Side-chain requirements of a nanobody against a HicA family toxin

A valine on a strand of the target, a bacterial addiction module toxin of the HicA family, offers a binder both a backbone available for hydrogen bonding and a hydrophobic side chain beside a helix. This strand and helix frame the site where the nanobody sits. All structures and outcomes described here are computational predictions, and none has been measured at the bench.

Target sequence: MSPRLRRLSGREVVRALGSFGFVVISIRGSHARMRRVLPEGSEQNLTIPLHRELDVGTLAAIYRQASQFVPPEQLKPIFYHR

Starting nanobody: QVQLVESGGGLVQAGGSLRLSCAASGFTGRILNMAWFRRAPGKEREFVAAINLLLDMTFYTDSVKGRFTISRDHAKNTVSLQMNSLRPEDTAVYYCAAMIREPGAPPDGPKVYWGQGTRVTVSA

Here is the predicted structure of the unmutated complex.
Amino acid sequence: MSPRLRRLSGREVVRALGSFGFVVISIRGSHARMRRVLPEGSEQNLTIPLHRELDVGTLAAIYRQASQFVPPEQLKPIFYHR
Amino acid sequence: QVQLVESGGGLVQAGGSLRLSCAASGFTGRILNMAWFRRAPGKEREFVAAINLLLDMTFYTDSVKGRFTISRDHAKNTVSLQMNSLRPEDTAVYYCAAMIREPGAPPDGPKVYWGQGTRVTVSA
């Protein structure tokens, strides 16, 4: 069976990404910009919509973008059921 | 001149508690985030906990969830870290950090300031 995306709010996504060290550096409209600075000084950026419920396409896109910075095995339990 | 002053470190037995404090002063802009990081001997600095003031949200690394609590005193620009159920692997120098946006700075241009650290030792 294909894994199912959880129903997540933008704030829940921000909280989850915060556990990996991303911090909110600005809010523009309904979007939060998050940044993580690695020990060598490089910056990783993500933009998260702050809606109460994110649609499936938006969640999948966020998961793919975050997977560039966070190992997918750590992200899957947050974004997907079982 | 921006200053972050940590306090509350010390020696404690496993299972015990400590409360760290960090006071920010000397800034002219707005604090966006305050956070605690730690560095164990021979390891890189790692994230512990943060509070974001734009969303009024707290964040924790997985290994401290349920044991550590970050809180702030708005009137004093002070953040605290209550550390309960301490383990020897929590032994580290703990650093306070503040992300501050200077007046007139671009939204994606805030600077991070660091304290000098406070030592926490948890004995078996």
């Amino acid at each position: 069976m294909s894994p199912r995306l959880r129903r997540l709010s933008g704030r829940e996504v921000v909280r989850a990404l915060g556990s990996f060290g991303f911090v909110v550096i600005s809010i523009r409209g309904s979007h939060a910009r998050m940044r993580r600075v690695l020990p060598e000084g490089s910056e990783q950026n993500l933009t998260i919509p702050l809606h109460r419920e994110l649609d499936v396409g938006t969640l999948a896109a966020i998961y793919r973008q975050a997977s560039q910075f966070v190992p997918p095995e750590q992200l899957k339990p947050i974004f997907y059921h079982r | 001149q921006v200053q972050l002053v940590e306090s509350g470190g010390g020696l404690v037995q496993a299972g015990g508690s400590l409360r760290l404090s960090c006071a920010a002063s000397g800034f002219t802009g707005r604090i966006l985030n305050m956070a605690w990081f730690r560095r164990a001997p021979g390891k890189e600095r790692e994230f512990v906990a943060a509070i974001n003031l734009l969303l009024d949200m707290t964040f924790y690394t997985d290994s401290v969830k349920g044991r550590f609590t970050i809180s702030r005193d708005h009137a004093k620009n002070t953040v605290s870290l209550q550390m309960n159920s301490l383990r020897p692997e929590d032994t580290a120098v703990y650093y306070c950090a503040a992300m501050i946006r200077e007046p007139g700075a671009p939204p994606d241009g805030p600077k991070v300031y660091w304290g000098q650290g406070t030592r926490v030792t948890v004995s078996a």

Numbering is sequential along each chain and follows no antibody convention. The valine is target Val24, and its backbone initially hydrogen bonds with binder Asn33 in CDR1 and Asn52 in CDR2. The rest of CDR2 spans the strand and the helix, while CDR3 reaches target Val23, Ile25 and a basic patch of Arg28, Arg33 and Arg35.

Step 1. Changing Leu32 to Met in CDR1, with Asn52 to Tyr and Leu54 to Trp in CDR2, is predicted to be very harmful. In the starting design, Leu32 grazes target Ile25, Asn52 bonds to Val24, and Leu54 lies against Ser26 and Ile27. The variant has no reliable placement on the target. Large rings may crowd the strand, though no single substitution can be blamed.

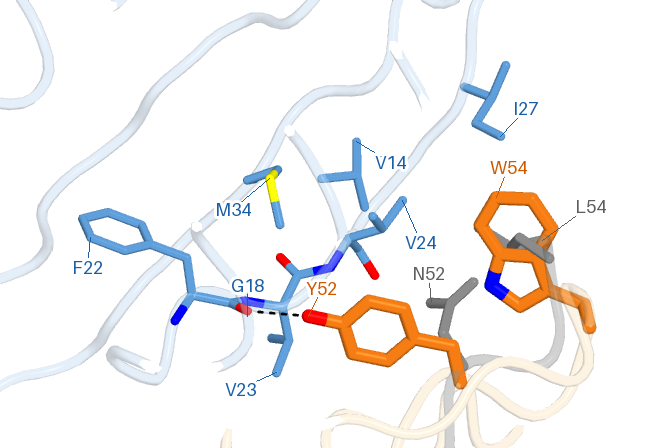
Asn52 to Tyr and Leu54 to Trp near target Val23, Val24 and Ile27, with old side chains in gray, new ones in orange and target residues in blue. Throughout, dashed lines are the polar contacts of just the one model drawn; the text goes by what most predictions agree on, which may be fewer bonds.

Step 2. Leu54 to Trp, combined with Met99 to Leu and Arg101 to Met in CDR3, greatly underperforms the starting design in silico. Met99 had rested on target Val23 and Ile25, whereas Arg101 had no stable partner. The complex is again uncertain. Trp54 is common to both variants so far, which suggests, without proving, that it is too bulky.

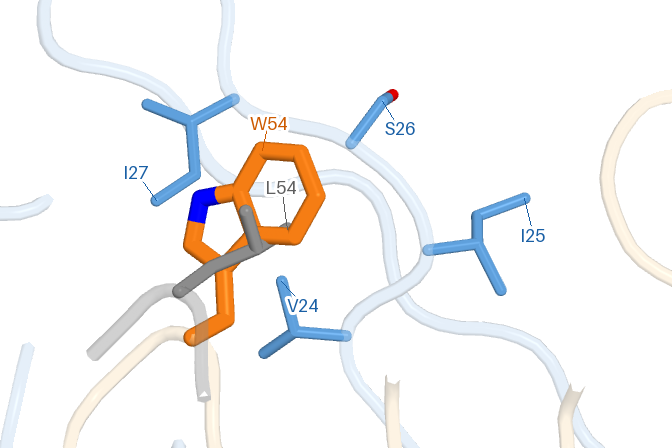
Leu54 to Trp beside the target strand from Val24 to Ile27.

Step 3. The CDR3 pair Met99 to Leu and Pro110 to Ala is predicted to be very helpful, giving the best design so far. Leu99 keeps target Ile25 but releases Val23, and Ala110 loses proline's faint touch on Ile25. Elsewhere, binder Leu54 gains target Val24 and Ile25, and binder Leu55 gains Val14, although Asn33 loses its hydrogen bond. A more flexible CDR3 may let CDR2 settle onto these hydrophobic residues, but the substitutions' effects cannot be separated.

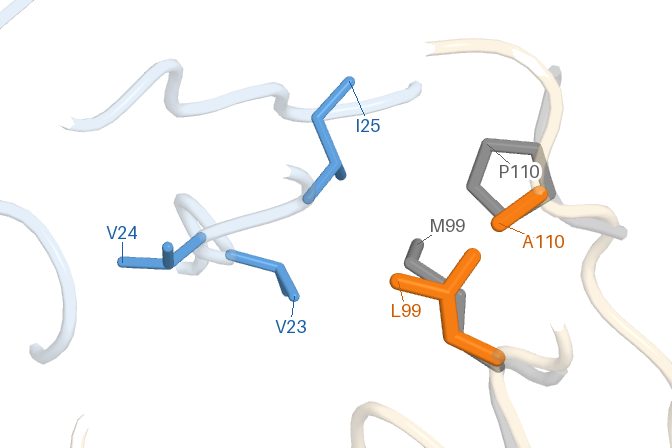
Met99 to Leu and Pro110 to Ala with target Val23, Val24 and Ile25.

Step 4. Leu55 to Ile in CDR2 outperforms the best design so far in silico and is carried forward. The residue retains its backbone hydrogen bond to target Arg11 and its packing against Val14 and Leu50, while exchanging Ile27 for Val24. Its neighbour Leu54 leaves target Ser26 and Ile27. Isoleucine branches closer to the backbone, a shape that may better fill the space between helix and strand.

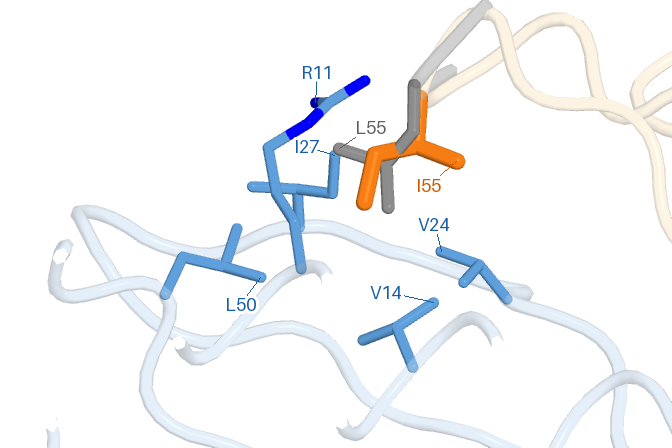
Leu55 to Ile among target Arg11, Val14, Val24, Ile27 and Leu50.

Step 5. Introducing Asn52 to Trp, Met57 to Tyr and Phe59 to Tyr in CDR2 is predicted to do great harm. Met57 and Phe59 had covered the target helix around Val14 and Arg15, with Asn52 bonded to the Val24 backbone. No dependable complex emerges. Each replacement is larger, so crowding is a plausible cause, as is removal of the asparagine amide.

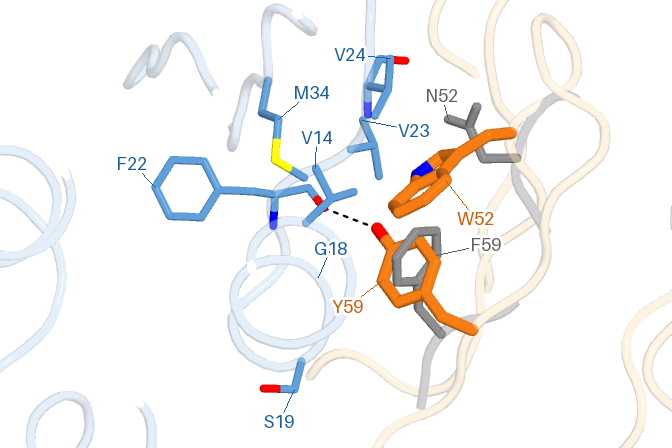
Phe59 to Tyr and Asn52 to Trp near target Val14, Gly18 and Val24.

Step 6. With Leu54 to Phe and Ile55 to Val in CDR2, and Asp108 to Ser in CDR3, the design underperforms by a wide margin in silico. Phe54 adds contact with target Ser26, but Val55 keeps only Val24. Ser108 preserves the backbone hydrogen bond to target Arg35 while losing the Arg33 salt bridge, the Ser26 hydrogen bond and the Ile25 contact. These losses probably outweigh new contacts from binder Pro107 and Ala110.

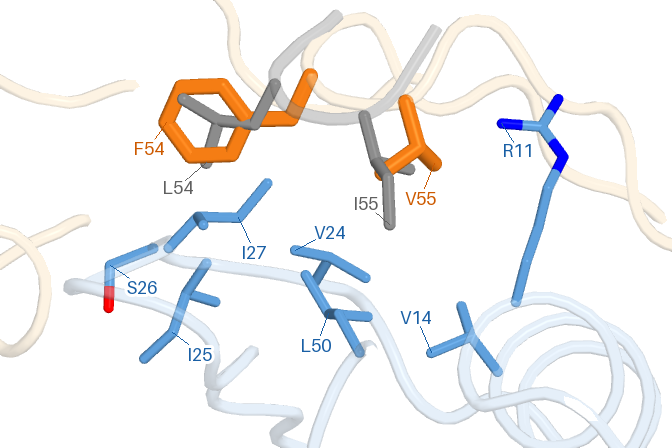
Ile55 to Val and Leu54 to Phe with target Val14, Val24, Ser26 and Leu50.

Step 7. Asp56 to Phe, Met57 to Gln and Phe59 to Val, all in CDR2, are together predicted to be very harmful. Asp56 had only brushed target Arg11, whereas Met57 and Phe59 lay along the helix, and the variant cannot be placed with confidence. A polar glutamine and a short valine may cover that surface poorly, especially at target Gly18, where the absent side chain leaves room for a ring.

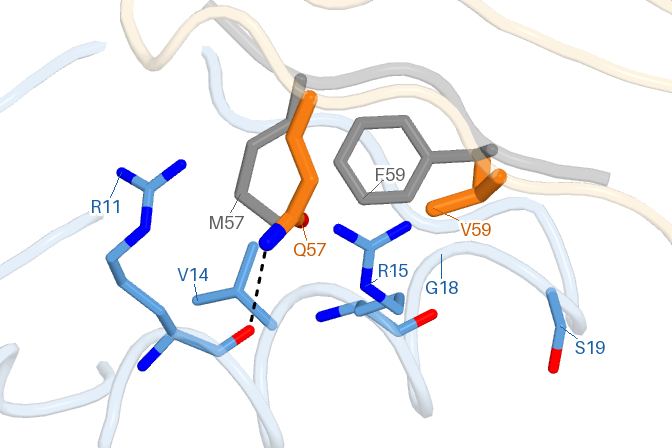
Met57 to Gln and Phe59 to Val beside target Arg11, Val14, Arg15 and Gly18.

Step 8. The CDR2 combination of Asn52 to Phe and Thr58 to Gln underperforms severely in silico. Its binding geometry is unresolved. Thr58 had bonded to target Arg15 through its backbone, which glutamine could in principle also do. Phenylalanine, however, cannot reproduce a side-chain hydrogen bond to Val24, making position 52 the likelier cause.

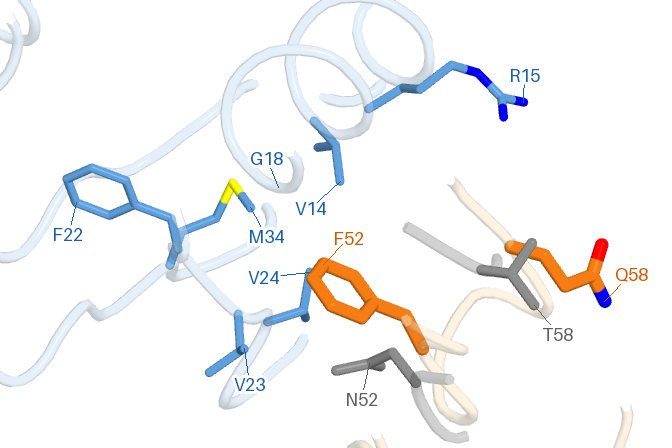
Asn52 to Phe and Thr58 to Gln near target Arg15, Val23 and Val24.

Step 9. Substituting Leu54 to Tyr and Met57 to Tyr is predicted to be strongly harmful. Leu54 had contacted target Val24 and Ile25, and Met57 had contacted Arg11, Val14 and Arg15. The new arrangement is too uncertain to interpret, but rigid rings may follow these surfaces less closely than aliphatic chains do.

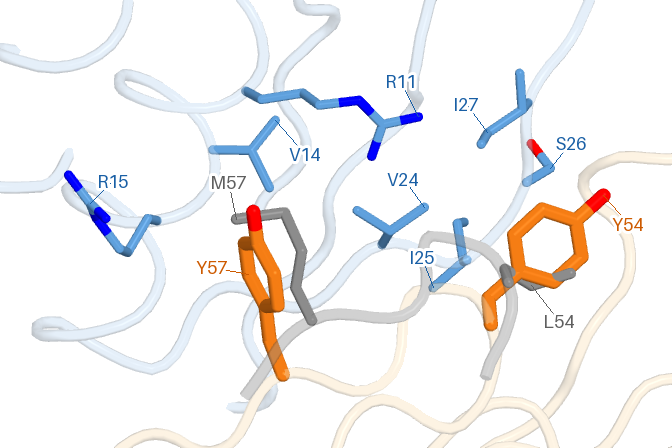
Leu54 to Tyr and Met57 to Tyr with target Arg11, Arg15, Val24 and Ile25.

Step 10. Leu32 to Val in CDR1 with Asp108 to Tyr in CDR3 underperforms the best design so far in silico. Position 32 remains marginal. Tyr108 keeps the backbone bond to target Arg35 but merely rests against Ser26 and Arg33, where aspartate made a hydrogen bond and a salt bridge. Binder Phe47 also leaves target Ser19 and Gly21, and Ile55 leaves Val24. The result is consistent with the basic patch preferring a negative charge.

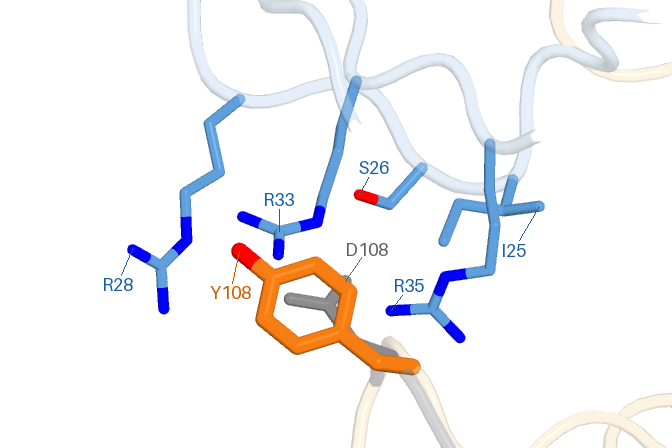
Asp108 to Tyr among target Ser26, Arg28, Arg33 and Arg35.

Step 11. On its own, Asn52 to Asp in CDR2 is predicted to be very harmful. The hydrogen bond to the target Val24 backbone disappears, leaving only glancing contact with Val23 and Val24. Aspartate has nearly the same shape but is charged and lacks the amide's hydrogen bond donor, a difference that this version of the interface apparently cannot accommodate.

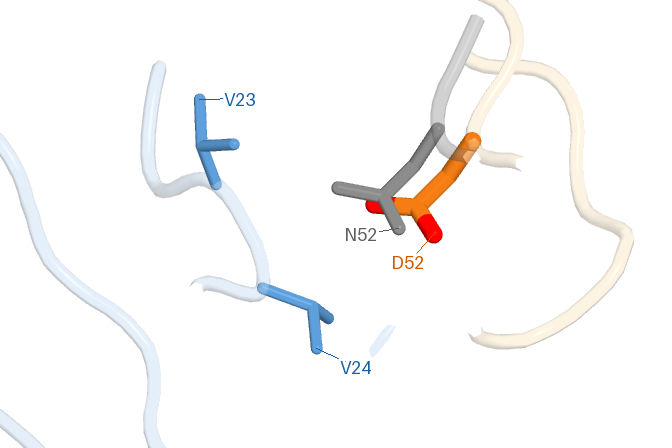
Asn52 to Asp beside target Val23 and Val24.

Step 12. Leu99 to Arg in CDR3 is predicted to be harmless but brings no clear gain, and it is not retained. Arginine still meets target Ile25 and reaches farther, forming a salt bridge with Glu43 and lying against Arg35. Repulsion from Arg35 may offset that attraction, as may the loss of binder Ile55's contact with target Val14 and of Asp108's bond to Ser26.

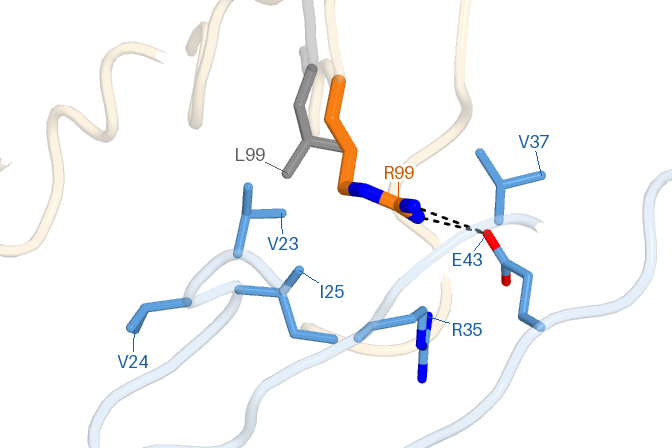
Leu99 to Arg with target Ile25, Arg35 and Glu43.

Step 13. Asn52 to Asp and Leu99 to Arg, joined by Val112 to Leu in CDR3, outperform the best design so far in silico, and all are carried forward. Asp52 now bonds to the target Val24 backbone and packs against that residue, while Arg99 pairs with Glu43. Leu112 reaches target Val37, which the shorter valine did not, and binder framework residue Phe37 joins it there. Since neither Asp52 nor Arg99 helps alone, the gain seems to depend on Leu112 or on the combination, perhaps through slightly altered seating.

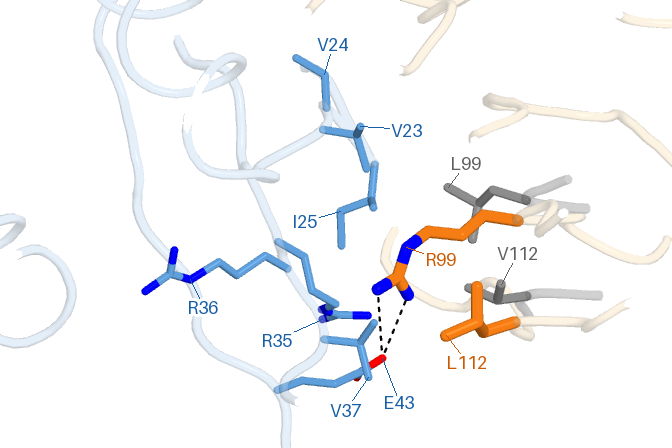
Leu99 to Arg and Val112 to Leu near target Arg35, Val37 and Glu43.

Step 14. For Asn33 to Ile in CDR1 with Leu54 to Pro in CDR2, the predicted harm is large. Asn33 had touched target Val23, and Leu54 had covered Val24 and Ile25. No convincing complex remains. Proline may distort CDR2, and a branched side chain may fit poorly at position 33.

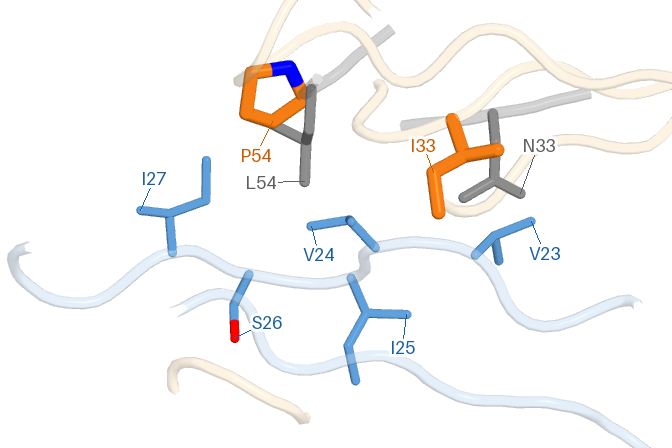
Asn33 to Ile and Leu54 to Pro along the target strand from Val23 to Ile27.

Step 15. A design carrying Asn33 to Val and Phe59 to Ala greatly underperforms in silico. Both original residues had met target Val23, and Phe59 also covered Val14, Arg15 and Gly18. The variant's position is uncertain, but alanine would presumably leave a gap where the ring bridged helix and strand.

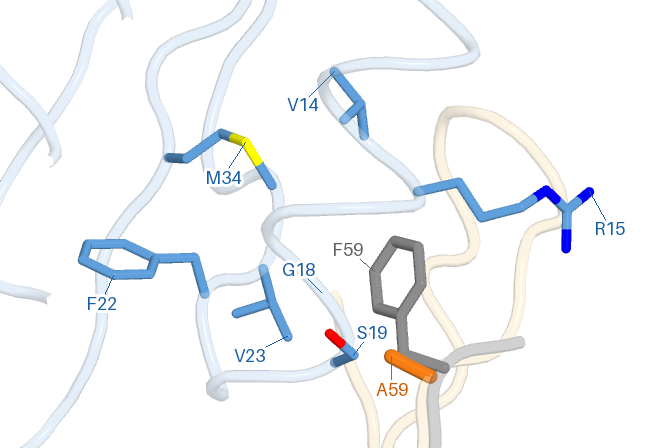
Phe59 to Ala with target Val14, Arg15, Gly18 and Val23.

Step 16. Asn33 to Thr in CDR1, with Arg99 to Glu and Pro107 to Glu in CDR3, is predicted to be highly harmful. Previously Asn33 met target Val23, Arg99 paired with Glu43, and Pro107 skimmed Ile25, Ser26 and Arg28. Glu99 might be repelled by target Glu43 despite the nearby Arg35, but without a trustworthy structure the cause stays open.

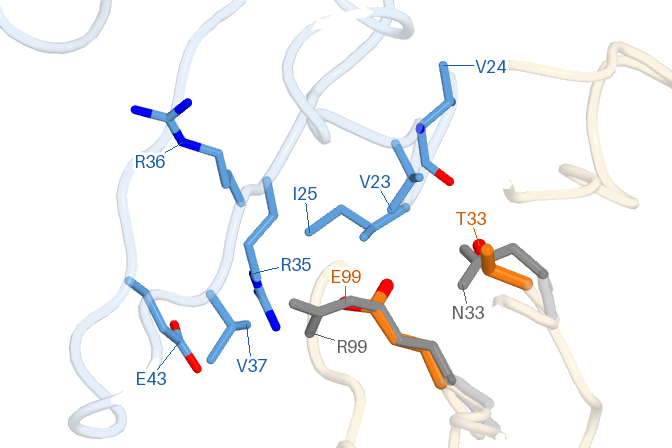
Arg99 to Glu and Asn33 to Thr near target Val23, Arg35 and Glu43.

Step 17. Exchanging Leu54 to Ile and Ile55 to Leu in CDR2 performs about equally in silico, so the best design so far stands. Both positions keep their partners and add target Ile27, while binder Asn33 regains its bond to Val24 and Met57 regains Val14. The added contacts do not explain the unchanged outcome, though the two isomer exchanges may offset each other.

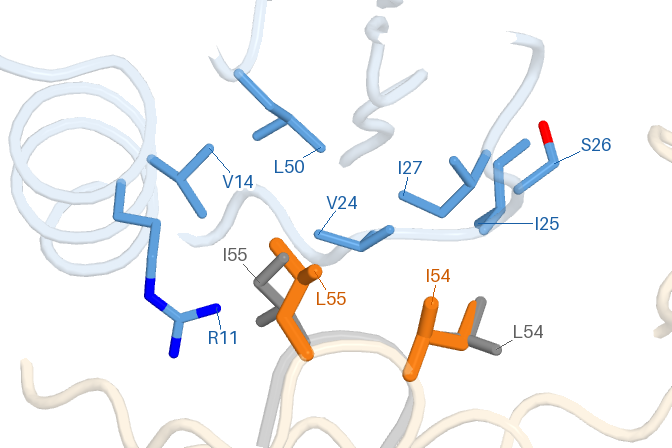
Ile55 to Leu and Leu54 to Ile among target Val14, Val24, Ile25 and Ile27.

The best design overall is that of step 13, which far outperforms the starting nanobody in silico. It carries Asn52 to Asp, Leu55 to Ile, Met99 to Arg, Pro110 to Ala and Val112 to Leu, and its interface is predicted with confidence.

Final sequence: QVQLVESGGGLVQAGGSLRLSCAASGFTGRILNMAWFRRAPGKEREFVAAIDLLIDMTFYTDSVKGRFTISRDHAKNTVSLQMNSLRPEDTAVYYCAARIREPGAPPDGAKLYWGQGTRVTVSA

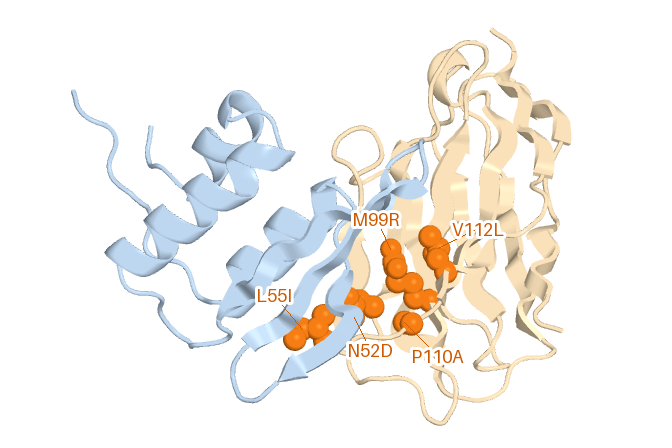
The final complex, with the target in pale blue, the binder in pale orange and side chains that differ from the start as orange spheres.

The predictions favor a binder whose CDR2 fits closely across the target's helix and strand. This means medium aliphatic side chains at binder positions 54 and 55, with isoleucine preferred at 55 when 54 is leucine, and Met57 and Phe59 retained over the helix. Position 52 favors a small polar residue bonded to the target Val24 backbone: asparagine serves, whereas aspartate does so here only alongside Arg99 and Leu112.

In CDR3, the predictions favor an acidic Asp108 facing target Arg33 and Ser26. Position 99 accepts leucine against target Ile25 or arginine reaching Glu43, both in the presence of Ala110. A hydrophobic Leu112 joins framework Phe37 and Trp114 around target Val37.

The changes to avoid are aromatic rings at binder positions 52, 54 and 57, proline at 54, shorter side chains at 55 and 59, glutamate at 99, and replacement of Asn33 or Asp108. Each of these appears only in combination with other substitutions, so the individual warnings are provisional. Overall, the modelled target prefers compact hydrophobic packing around Val24, an intact hydrogen bond to its backbone, and complementary charge on the neighbouring strands.